# Tuning an antibody against a MoaD/ThiS family protein

The target, a MoaD/ThiS family protein from Anaerolinea thermolimosa: MRNWDEARSLTGLSCLITMVSIMEINLYATLRSLVGQKKLELAWQPDLTLRGLLTRLTESYPSLQGKILDGDGSIVSHVRVFVNGRDAVFLPEGLDAQIAPGDKIDIFPPIGGGE

The starting antibody Fv, numbered sequentially along each chain: VH: QVQLVQSGAEVKKPGSSVKVSCKASGGSSDYLGISWVRQAPGQGLEWMGWIIISLGIINYAQKFQGRVIITADESSNTAYMELNSLKSEDTAVYYCAKQLDPDDDDDDFSWYVVLLIWGQGTMVTVSS VL: DIVLTQTPLSLPVSLGDQASISCRSSQSLLLSDGTNSLHWYLQKPGQSPKLLIYKASSRASGVPDRFSGSGSGTDFTLKISRVEAEDLGVYFCSQVSGDYVFTFGAGTKLELK

Co-folded model of the target and the binder:
């Protein structure tokens, strides 16, 4: 259980406690129906990559398996992933791009690709 | 009904930049998907990219990646297209157009389907 | 990118003729929901383009029923059952791919003989 208040009450050990940042990932269109929510939450961690983020999402939400990443770990054809409003395809590091805790993630299914 | 009003015609020298504005008025929508399309004299239509104003999400046509900058001011419902390093081949009418799915309500992403409402066009002439 | 090939590029007609314009796509435009992501626009002289037909066969609001669209997958047709003077101009087919990339055909100019 993610208890920020309990973690903060241990101030005498603050140098040993890492602050947990919660990322919000926005889903659109039929992806919302697959999970039943518009926003998903994921704990950020150091060295988190876009691939790592997407992998953890599909592990945490089984209805997304095969809908965002394909079997070889690439983004499924015509699914669009935006990092801070920029298409992941045009990021210099692609799926290896490092994700900061404040980054805005938006995920779109294919046009007309609703189930 | 939404109207798109664009900034006026411009004459530019090669190597300079142009920034064309597109203001949406006369309706309400939480999501304004605006595409930029150009047409050289006597030629066909060429899509340049789009922006979703309220979300700040941008998609560029590969041909224009690195030369075009599409931005928006959400408070004024205005999209902007800036084209850098102008050449004579960039002489064209530049249109903005609102993306919409005619079969959908105003709040769904399925409205990426067509370019339904077009601005009046902005003539950009690049000459020495 | 998906390439749209229009034929003919110029279509001379007399008023009252039936006109037929073809658009072929380099890839299927049939989406998983059963619709085709193929659309038709008319650009009259001196005007911005206007939507005529969307999703291959649906007429946009205010478009006369003499305009009809048909086809699926890669082959699409726009027909005008009885050409009127106000129909003259350039017809473009357009698609939006599942990755939200728009492309246009080169256009077909409908003009008087």
């Amino acid at each position: 259980m993610r208890n920020w208040d309990e973690a903060r009450s241990l101030t005498g050990l603050s140098c040993l406690i890492t602050m947990v940042s919660i990322m919000e990932i926005n889903l659109y269109a039929t992806l919302r129906s697959l999970v039943g929510q518009k926003k998903l939450e994921l704990a950020w961690q150091p060295d988190l990559t876009l691939r790592g983020l997407l992998t953890r999402l599909t592990e945490s939400y089984p209805s997304l398996q095969g809908k965002i990443l394909d079997g070889d770990g690439s983004i499924v054809s015509h699914v669009r992933v935006f990092v801070n409003g920029r298409d992941a395809v045009f990021l210099p590091e692609g799926l290896d791009a490092q994700i900061a805790p404040g980054d805005k993630i938006d995920i779109f299914p294919p046009i007309g690709g609703g189930e | 009904q939404v109207q798109l009003v664009q900034s006026g015609a411009e004459v530019k020298k090669p190597g300079s930049s142009v920034k064309v504005s597109c203001k949406a008025s006369g309706g309400s929508s939480d999501y304004l998907g605006i595409s930029w399309v150009r047409q050289a004299p006597g030629q066909g239509l060429e899509w340049m990219g789009w922006i979703i104003i309220s979300l700040g999400i941008i998609n560029y046509a590969q041909k224009f990646q690195g030369r075009v900058i599409i931005t928006a001011d959400e408070s004024s419902n205005t999209a902007y297209m800036e084209l850098n390093s102008l050449k004579s081949e960039d002489t064209a009418v530049y249109y903005c157009a609102k993306q919409l799915d005619p079969d959908d309500d105003d709040d769904d992403f399925s409205w990426y389907v067509v370019l339904l409402i077009w601005g009046q066009g902005t003539m950009v002439t690049v000459s020495s | 990118d998906i390439v749209l090939t229009q034929t003919p590029l110029s279509l001379p007609v007399s008023l009252g003729d039936q006109a037929s314009i073809s658009c072929r796509s380099s890839q299927s435009l049939l989406l998983s929901d059963g619709t085709n992501s193929l659309h038709w626009y008319l650009q009259k002289p001196g005007q911005s383009p206007k939507l005529l037909i969307y999703k291959a066969s649906s007429r946009a609001s205010g478009v006369p029923d003499r305009f009809s669209g048909s086809g699926s997958g890669t082959d699409f047709t726009l027909k005008i059952s009885r050409v009127e003077a106000e129909d003259l101009g350039v017809y473009f087919c357009s698609q939006v791919s599942g990755d939200y990339v728009f492309t246009f055909g080169a256009g077909t100019k409908l003009e008087l003989k």

All structures and outcomes here are computer predictions, with nothing measured in a lab.

## Trial 1

On the antibody's heavy (H:) and light (L:) chains, H:Phe109 goes to Asn, L:Leu31 to Asp and L:Asp33 to Asn. The phenylalanine rests on Tyr28 and Phe108 (target residues carry no prefix), the leucine covers Ile111 and Gly112, and the aspartate grazes Gly112.

Predicted affinity holds steady, so the starting design remains the reference, our best so far. Hydrophobic contacts shrink, but new salt bridges from H:Asp108 to Arg32 and Lys38 may compensate.

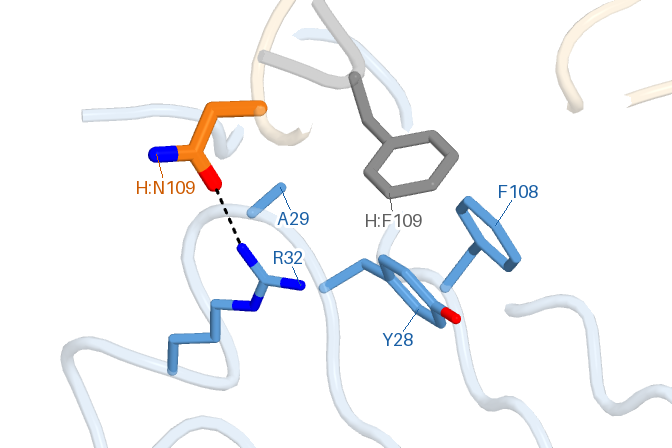
H:Phe109 to Asn near Tyr28 and Phe108, with the old side chain gray, the new one orange and target residues blue. These views use one predicted model apiece and draw its polar contacts as dashes; the text goes by what most predictions agree on, which may be fewer bonds.

## Trial 2

H:Ile52, which brushes Phe108, becomes Gly. Alongside come H:Phe109 to Ile, beside Tyr28 and Phe108, and H:Tyr112 to Phe, against Ile111.

Predicted affinity decreases, and no reliable pose emerges. Reduced cover for Phe108 is plausible, but no single mutation can be blamed.

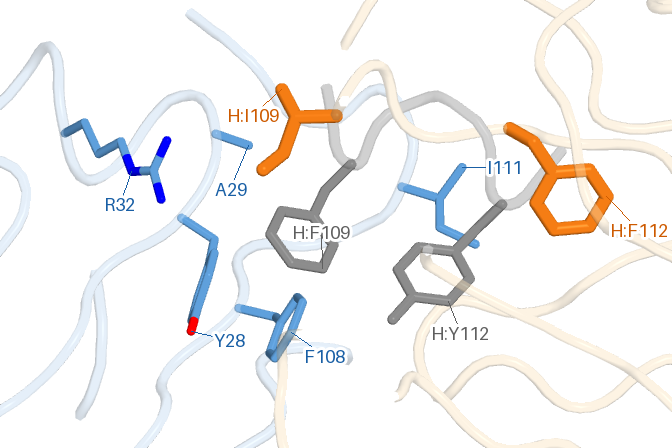
H:Phe109 to Ile and H:Tyr112 to Phe near Tyr28, Phe108 and Ile111, overlaid on the earlier pose.

## Trial 3

This trial combines H:Ile58 to Leu, L:Val96 to Lys and L:Gly98 to Glu. The isoleucine's backbone hydrogen-bonds to Gly85, the valine meets Ile111, and the glycine skims His78, Pro110 and Ile111.

The result is a decrease in predicted affinity, with the binding mode uncertain. Charges beside nonpolar Ile111 may be costly.

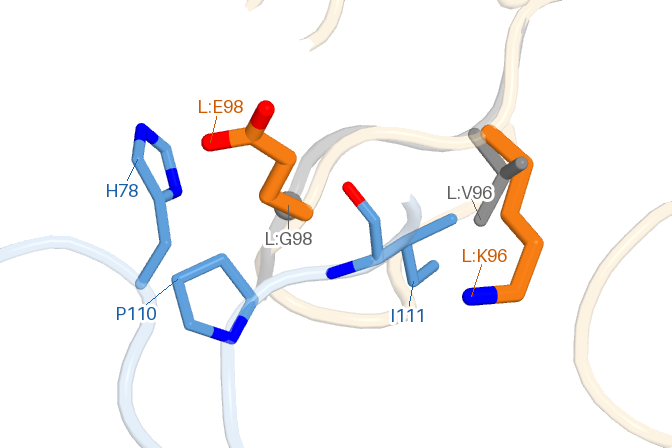
L:Gly98 to Glu and L:Val96 to Lys near His78, Pro110 and Ile111, placed on the earlier pose.

## Trial 4

H:Trp50 goes to Phe, H:Asn59 to Gln and L:Leu31 to Ile. The originals respectively graze Phe82, hydrogen-bond to Arg80 and lie against Ile111 and Gly112.

Conservative as these swaps look, predicted affinity decreases. Without a trustworthy pose, the cause stays open.

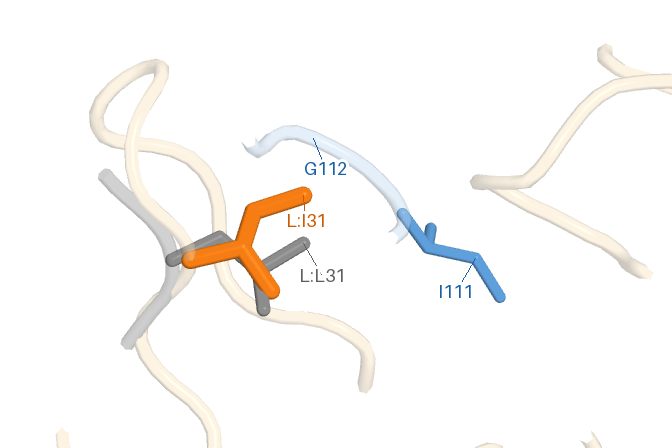
L:Leu31 to Ile beside Ile111 and Gly112, overlaid on the earlier pose.

## Trial 5

L:Asp99 to Tyr alters a CDR-L3 residue that leans on Arg80 and hydrogen-bonds to it through the backbone.

Predicted affinity increases, making this the reference. Tyrosine keeps the backbone bond and settles against His78, while H:Asp108 gains a salt bridge to Arg32. Either addition could help.

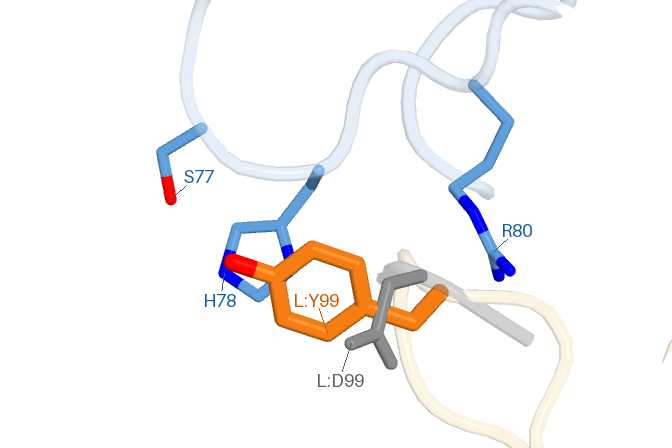
L:Asp99 to Tyr near Ser77, His78 and Arg80.

## Trial 6

In CDR-H2, H:Ile57 goes to Thr. The isoleucine sits on the target's strands at Phe82, Asp106 and Phe108.

Predicted affinity decreases sharply, leaving no dependable pose. Threonine's hydroxyl probably suits this largely aromatic patch poorly.

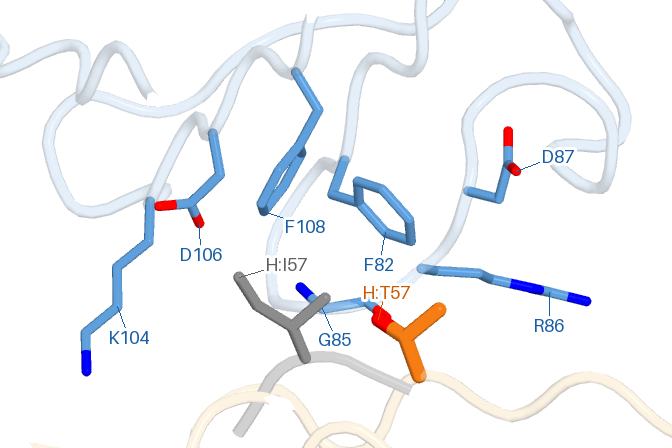
H:Ile57 to Thr near Phe82, Asp106 and Phe108.

## Trial 7

Next is H:Ile58 to Pro, where the backbone pairs with that of Gly85.

A large decrease in predicted affinity follows, and the pose is unresolved. Proline lacks an amide hydrogen and restricts the backbone, which likely disrupts the pairing.

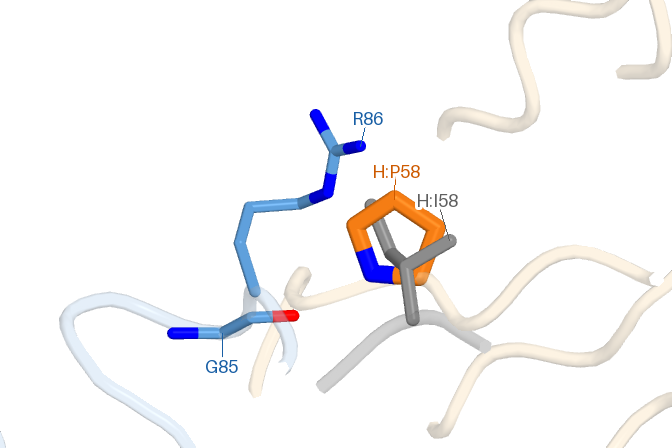
H:Ile58 to Pro beside Gly85 and Arg86, placed on the earlier pose.

## Trial 8

L:Tyr99 to Gly removes the ring lying against His78, at a position whose backbone bonds to Arg80.

Predicted affinity increases, and the reference now carries glycine. Its backbone hydrogen-bonds to both His78 and Arg80. H:Ile52 closes on Phe108 and L:Tyr100 on Pro109, although H:Asn59 loses its bond to Arg80. Backbone placement may matter more here than side-chain size.

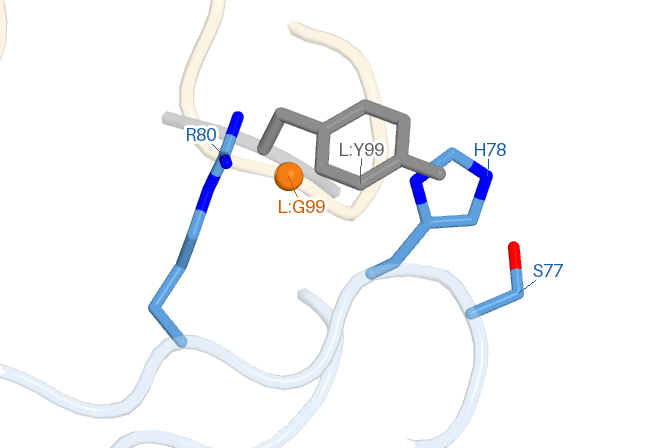
L:Tyr99 to Gly near Ser77, His78 and Arg80.

## Trial 9

H:Trp111, resting on Phe108, becomes Val. L:Gly99, bonded to His78 and Arg80, becomes Asp, and L:Val101, just reaching Arg80, becomes Tyr.

Predicted affinity decreases steeply, despite a salt bridge from L:Asp99 to Arg80. The valine misses Phe108, the backbone bonds at L:99 disappear, and H:Trp50 slips off Phe82. Any of these losses could contribute.

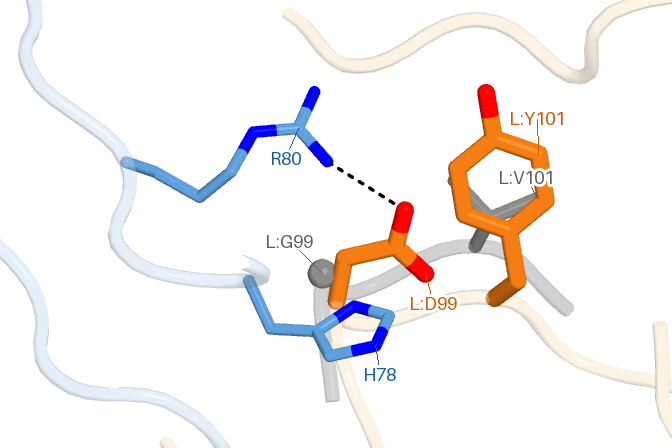
L:Gly99 to Asp and L:Val101 to Tyr near His78 and Arg80.

## Trial 10

H:Ile57 to Val shortens the side chain touching Phe82, Asp106 and Phe108.

Predicted affinity is essentially unchanged, and the reference stands. Valine retains Phe82 and Asp106 but not Phe108. Since similarly shaped threonine fared badly, nonpolar character seems more important than length.

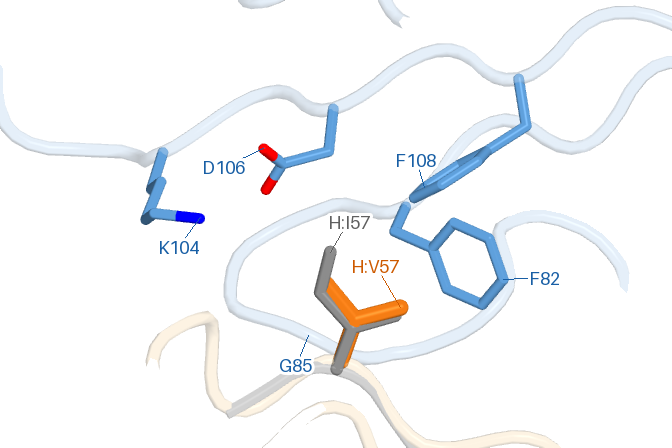
H:Ile57 to Val near Phe82, Asp106 and Phe108.

## Trial 11

H:Ile57 to Val returns on the Phe82 patch, with H:Ile58 to Arg opposite Gly85 and L:Ser32 to Tyr. The serine touches Glu115 and hydrogen-bonds to Gly112's backbone.

With an increase in predicted affinity, all three enter the reference. Arginine preserves the backbone pairing and adds packing on Gly85. Tyrosine lies along Gly114 and Glu115, hydrogen-bonding to the latter. Valine alone was neutral, so the gain probably involves one or both of its companions.

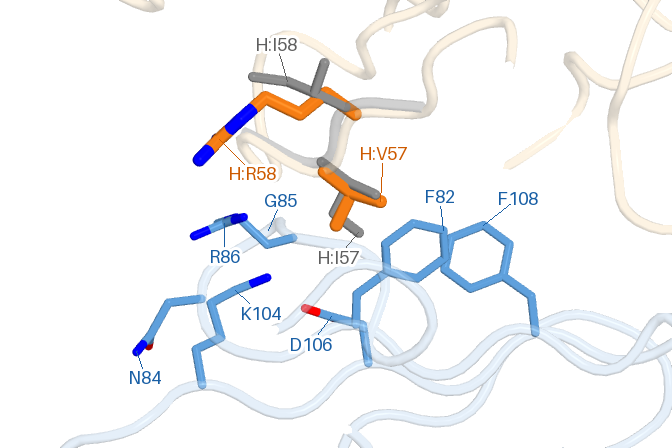
H:Ile57 to Val and H:Ile58 to Arg near Phe82, Gly85 and Asp106.

## Trial 12

L:Gly99, with its backbone bonds to His78 and Arg80, now goes to Asp alone.

Predicted affinity decreases heavily. Aspartate touches His78 but loses those bonds, suggesting that this version of the loop cannot seat it well.

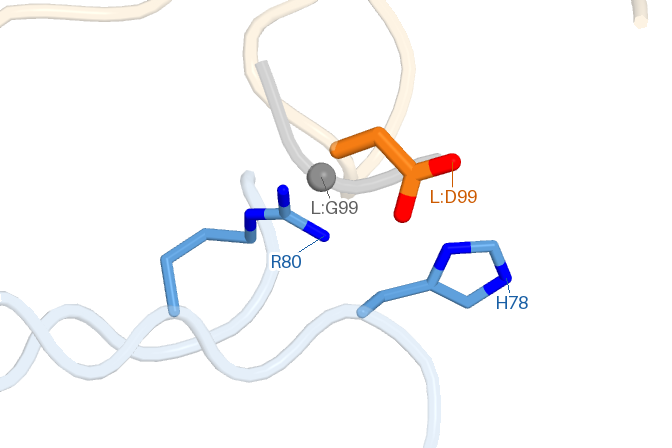
L:Gly99 to Asp beside His78 and Arg80.

## Trial 13

L:Gly98 to Met adds a side chain where the antibody only brushes His78.

There is little change in predicted affinity, and the mutation is left behind. Methionine contacts His78 and Pro110 and pairs its backbone with Ile111's, but L:Gly99 loses its His78 bond, perhaps cancelling the benefit.

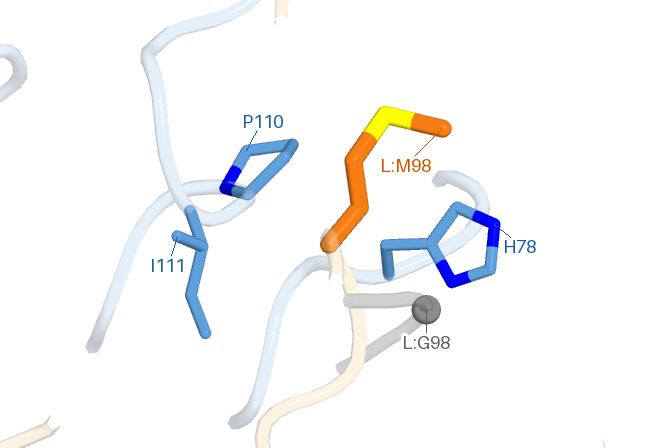
L:Gly98 to Met near His78, Pro110 and Ile111.

## Trial 14

L:Gly98 to Met, L:Gly99 to Asp and L:Val101 to Tyr come together. The first glycine grazes His78, the second bonds to His78 and Arg80, and the valine lightly meets Arg80.

Predicted affinity increases, and the trio joins the reference. Methionine repeats its contacts, aspartate hydrogen-bonds to His78 while keeping the backbone bond to Arg80, and tyrosine rests on Arg80. L:Tyr32 loses its Glu115 bond. Aspartate alone was damaging and methionine neutral, so these neighbors appear to cooperate, perhaps by reshaping the loop.

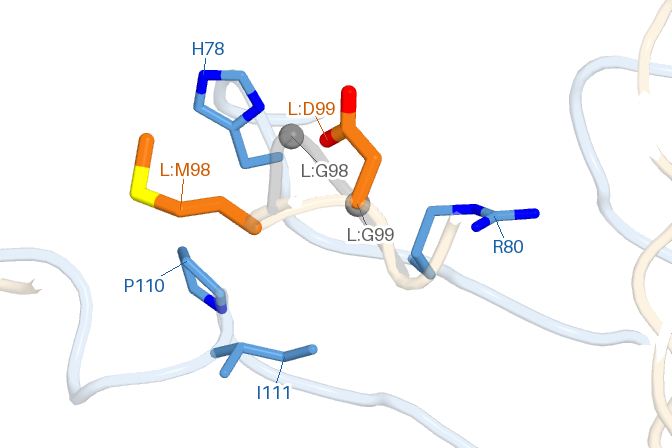
L:Gly98 to Met and L:Gly99 to Asp near His78, Arg80, Pro110 and Ile111.

## Trial 15

H:Gly56, at the edge of Gly85, goes to Thr. H:Asp108, salt-bridged to Arg32, goes to Trp, and L:Asp33, touching Gly112 and paired with its backbone, goes to Ser.

The decrease in predicted affinity is large. Tryptophan finds no stable partner, serine only skims Gly112, and H:Phe109 and L:Tyr100 leave Ala29 and Pro109 respectively. Losing both polar anchors is a likely cause.

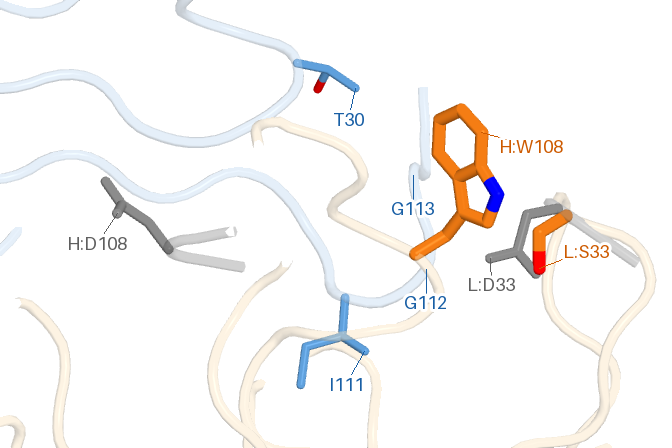
H:Asp108 to Trp and L:Asp33 to Ser near Thr30 and Gly112, with the old binder overlaid on the new pose.

## Trial 16

H:Phe109 to Tyr adds a hydroxyl to a CDR-H3 ring now resting on Ala29.

Predicted affinity decreases. Tyrosine only grazes Ala29 and Arg32, and L:Tyr100 loses Pro109. The larger ring may fit poorly; polarity alone is a doubtful explanation, since asparagine was tolerated in Trial 1's combination.

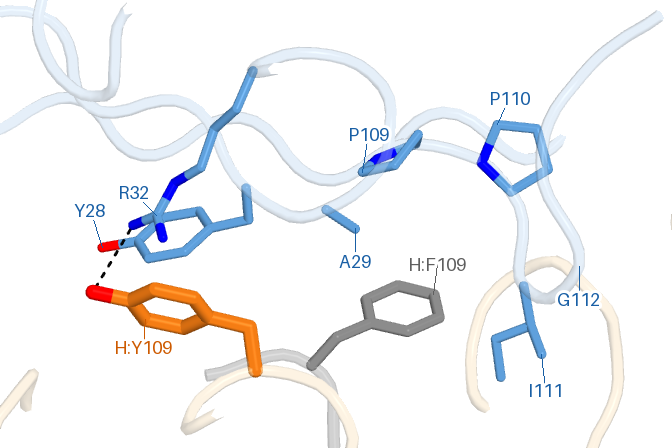
H:Phe109 to Tyr near Tyr28, Ala29 and Arg32.

## Trial 17

L:Val96 to Ile enlarges a side chain that meets Ile111.

Predicted affinity stays level, as does the reference. Isoleucine keeps the contact and L:Asp99 adds packing on Arg80, suggesting room for either hydrophobic residue.

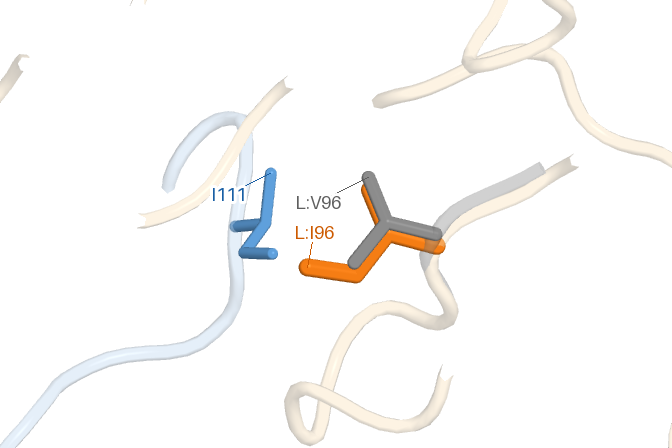
L:Val96 to Ile beside Ile111.

## What this target wants

The best design comes from Trial 14, with predicted affinity far above the start: VH: QVQLVQSGAEVKKPGSSVKVSCKASGGSSDYLGISWVRQAPGQGLEWMGWIIISLGVRNYAQKFQGRVIITADESSNTAYMELNSLKSEDTAVYYCAKQLDPDDDDDDFSWYVVLLIWGQGTMVTVSS VL: DIVLTQTPLSLPVSLGDQASISCRSSQSLLLYDGTNSLHWYLQKPGQSPKLLIYKASSRASGVPDRFSGSGSGTDFTLKISRVEAEDLGVYFCSQVSMDYYFTFGAGTKLELK

It carries H:Val57, H:Arg58, L:Tyr32, L:Met98 and L:Tyr101, with L:99 back at its original aspartate.

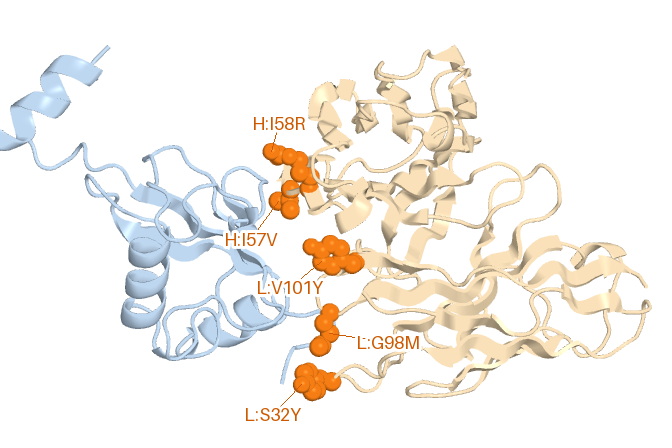
The final complex, with the target pale blue, the binder pale orange and side chains that differ from the start as orange spheres.

The predictions favor nonpolar cover for Phe82 and Phe108, with valine or isoleucine at H:57 and H:Ile52 and H:Trp111 nearby. Ile111 is similarly surrounded by H:Tyr112, L:Leu31, L:Tyr100 and valine or isoleucine at L:96. The best model also keeps H:Phe109 on Ala29, an acid at H:108 facing Arg32, and L:Tyr32 along the target's tail.

Backbone hydrogen bonds secure the loops: H:58 to Gly85, L:33 to Gly112, L:98 to Ile111 and L:99 to Arg80. Beside His78 and Arg80, the predictions favor either glycine at L:99 or aspartate accompanied by L:Met98 and L:Tyr101.

They argue against threonine at H:57, proline at H:58, tyrosine at H:109, and swapping L:Gly99 for aspartate without those neighbors.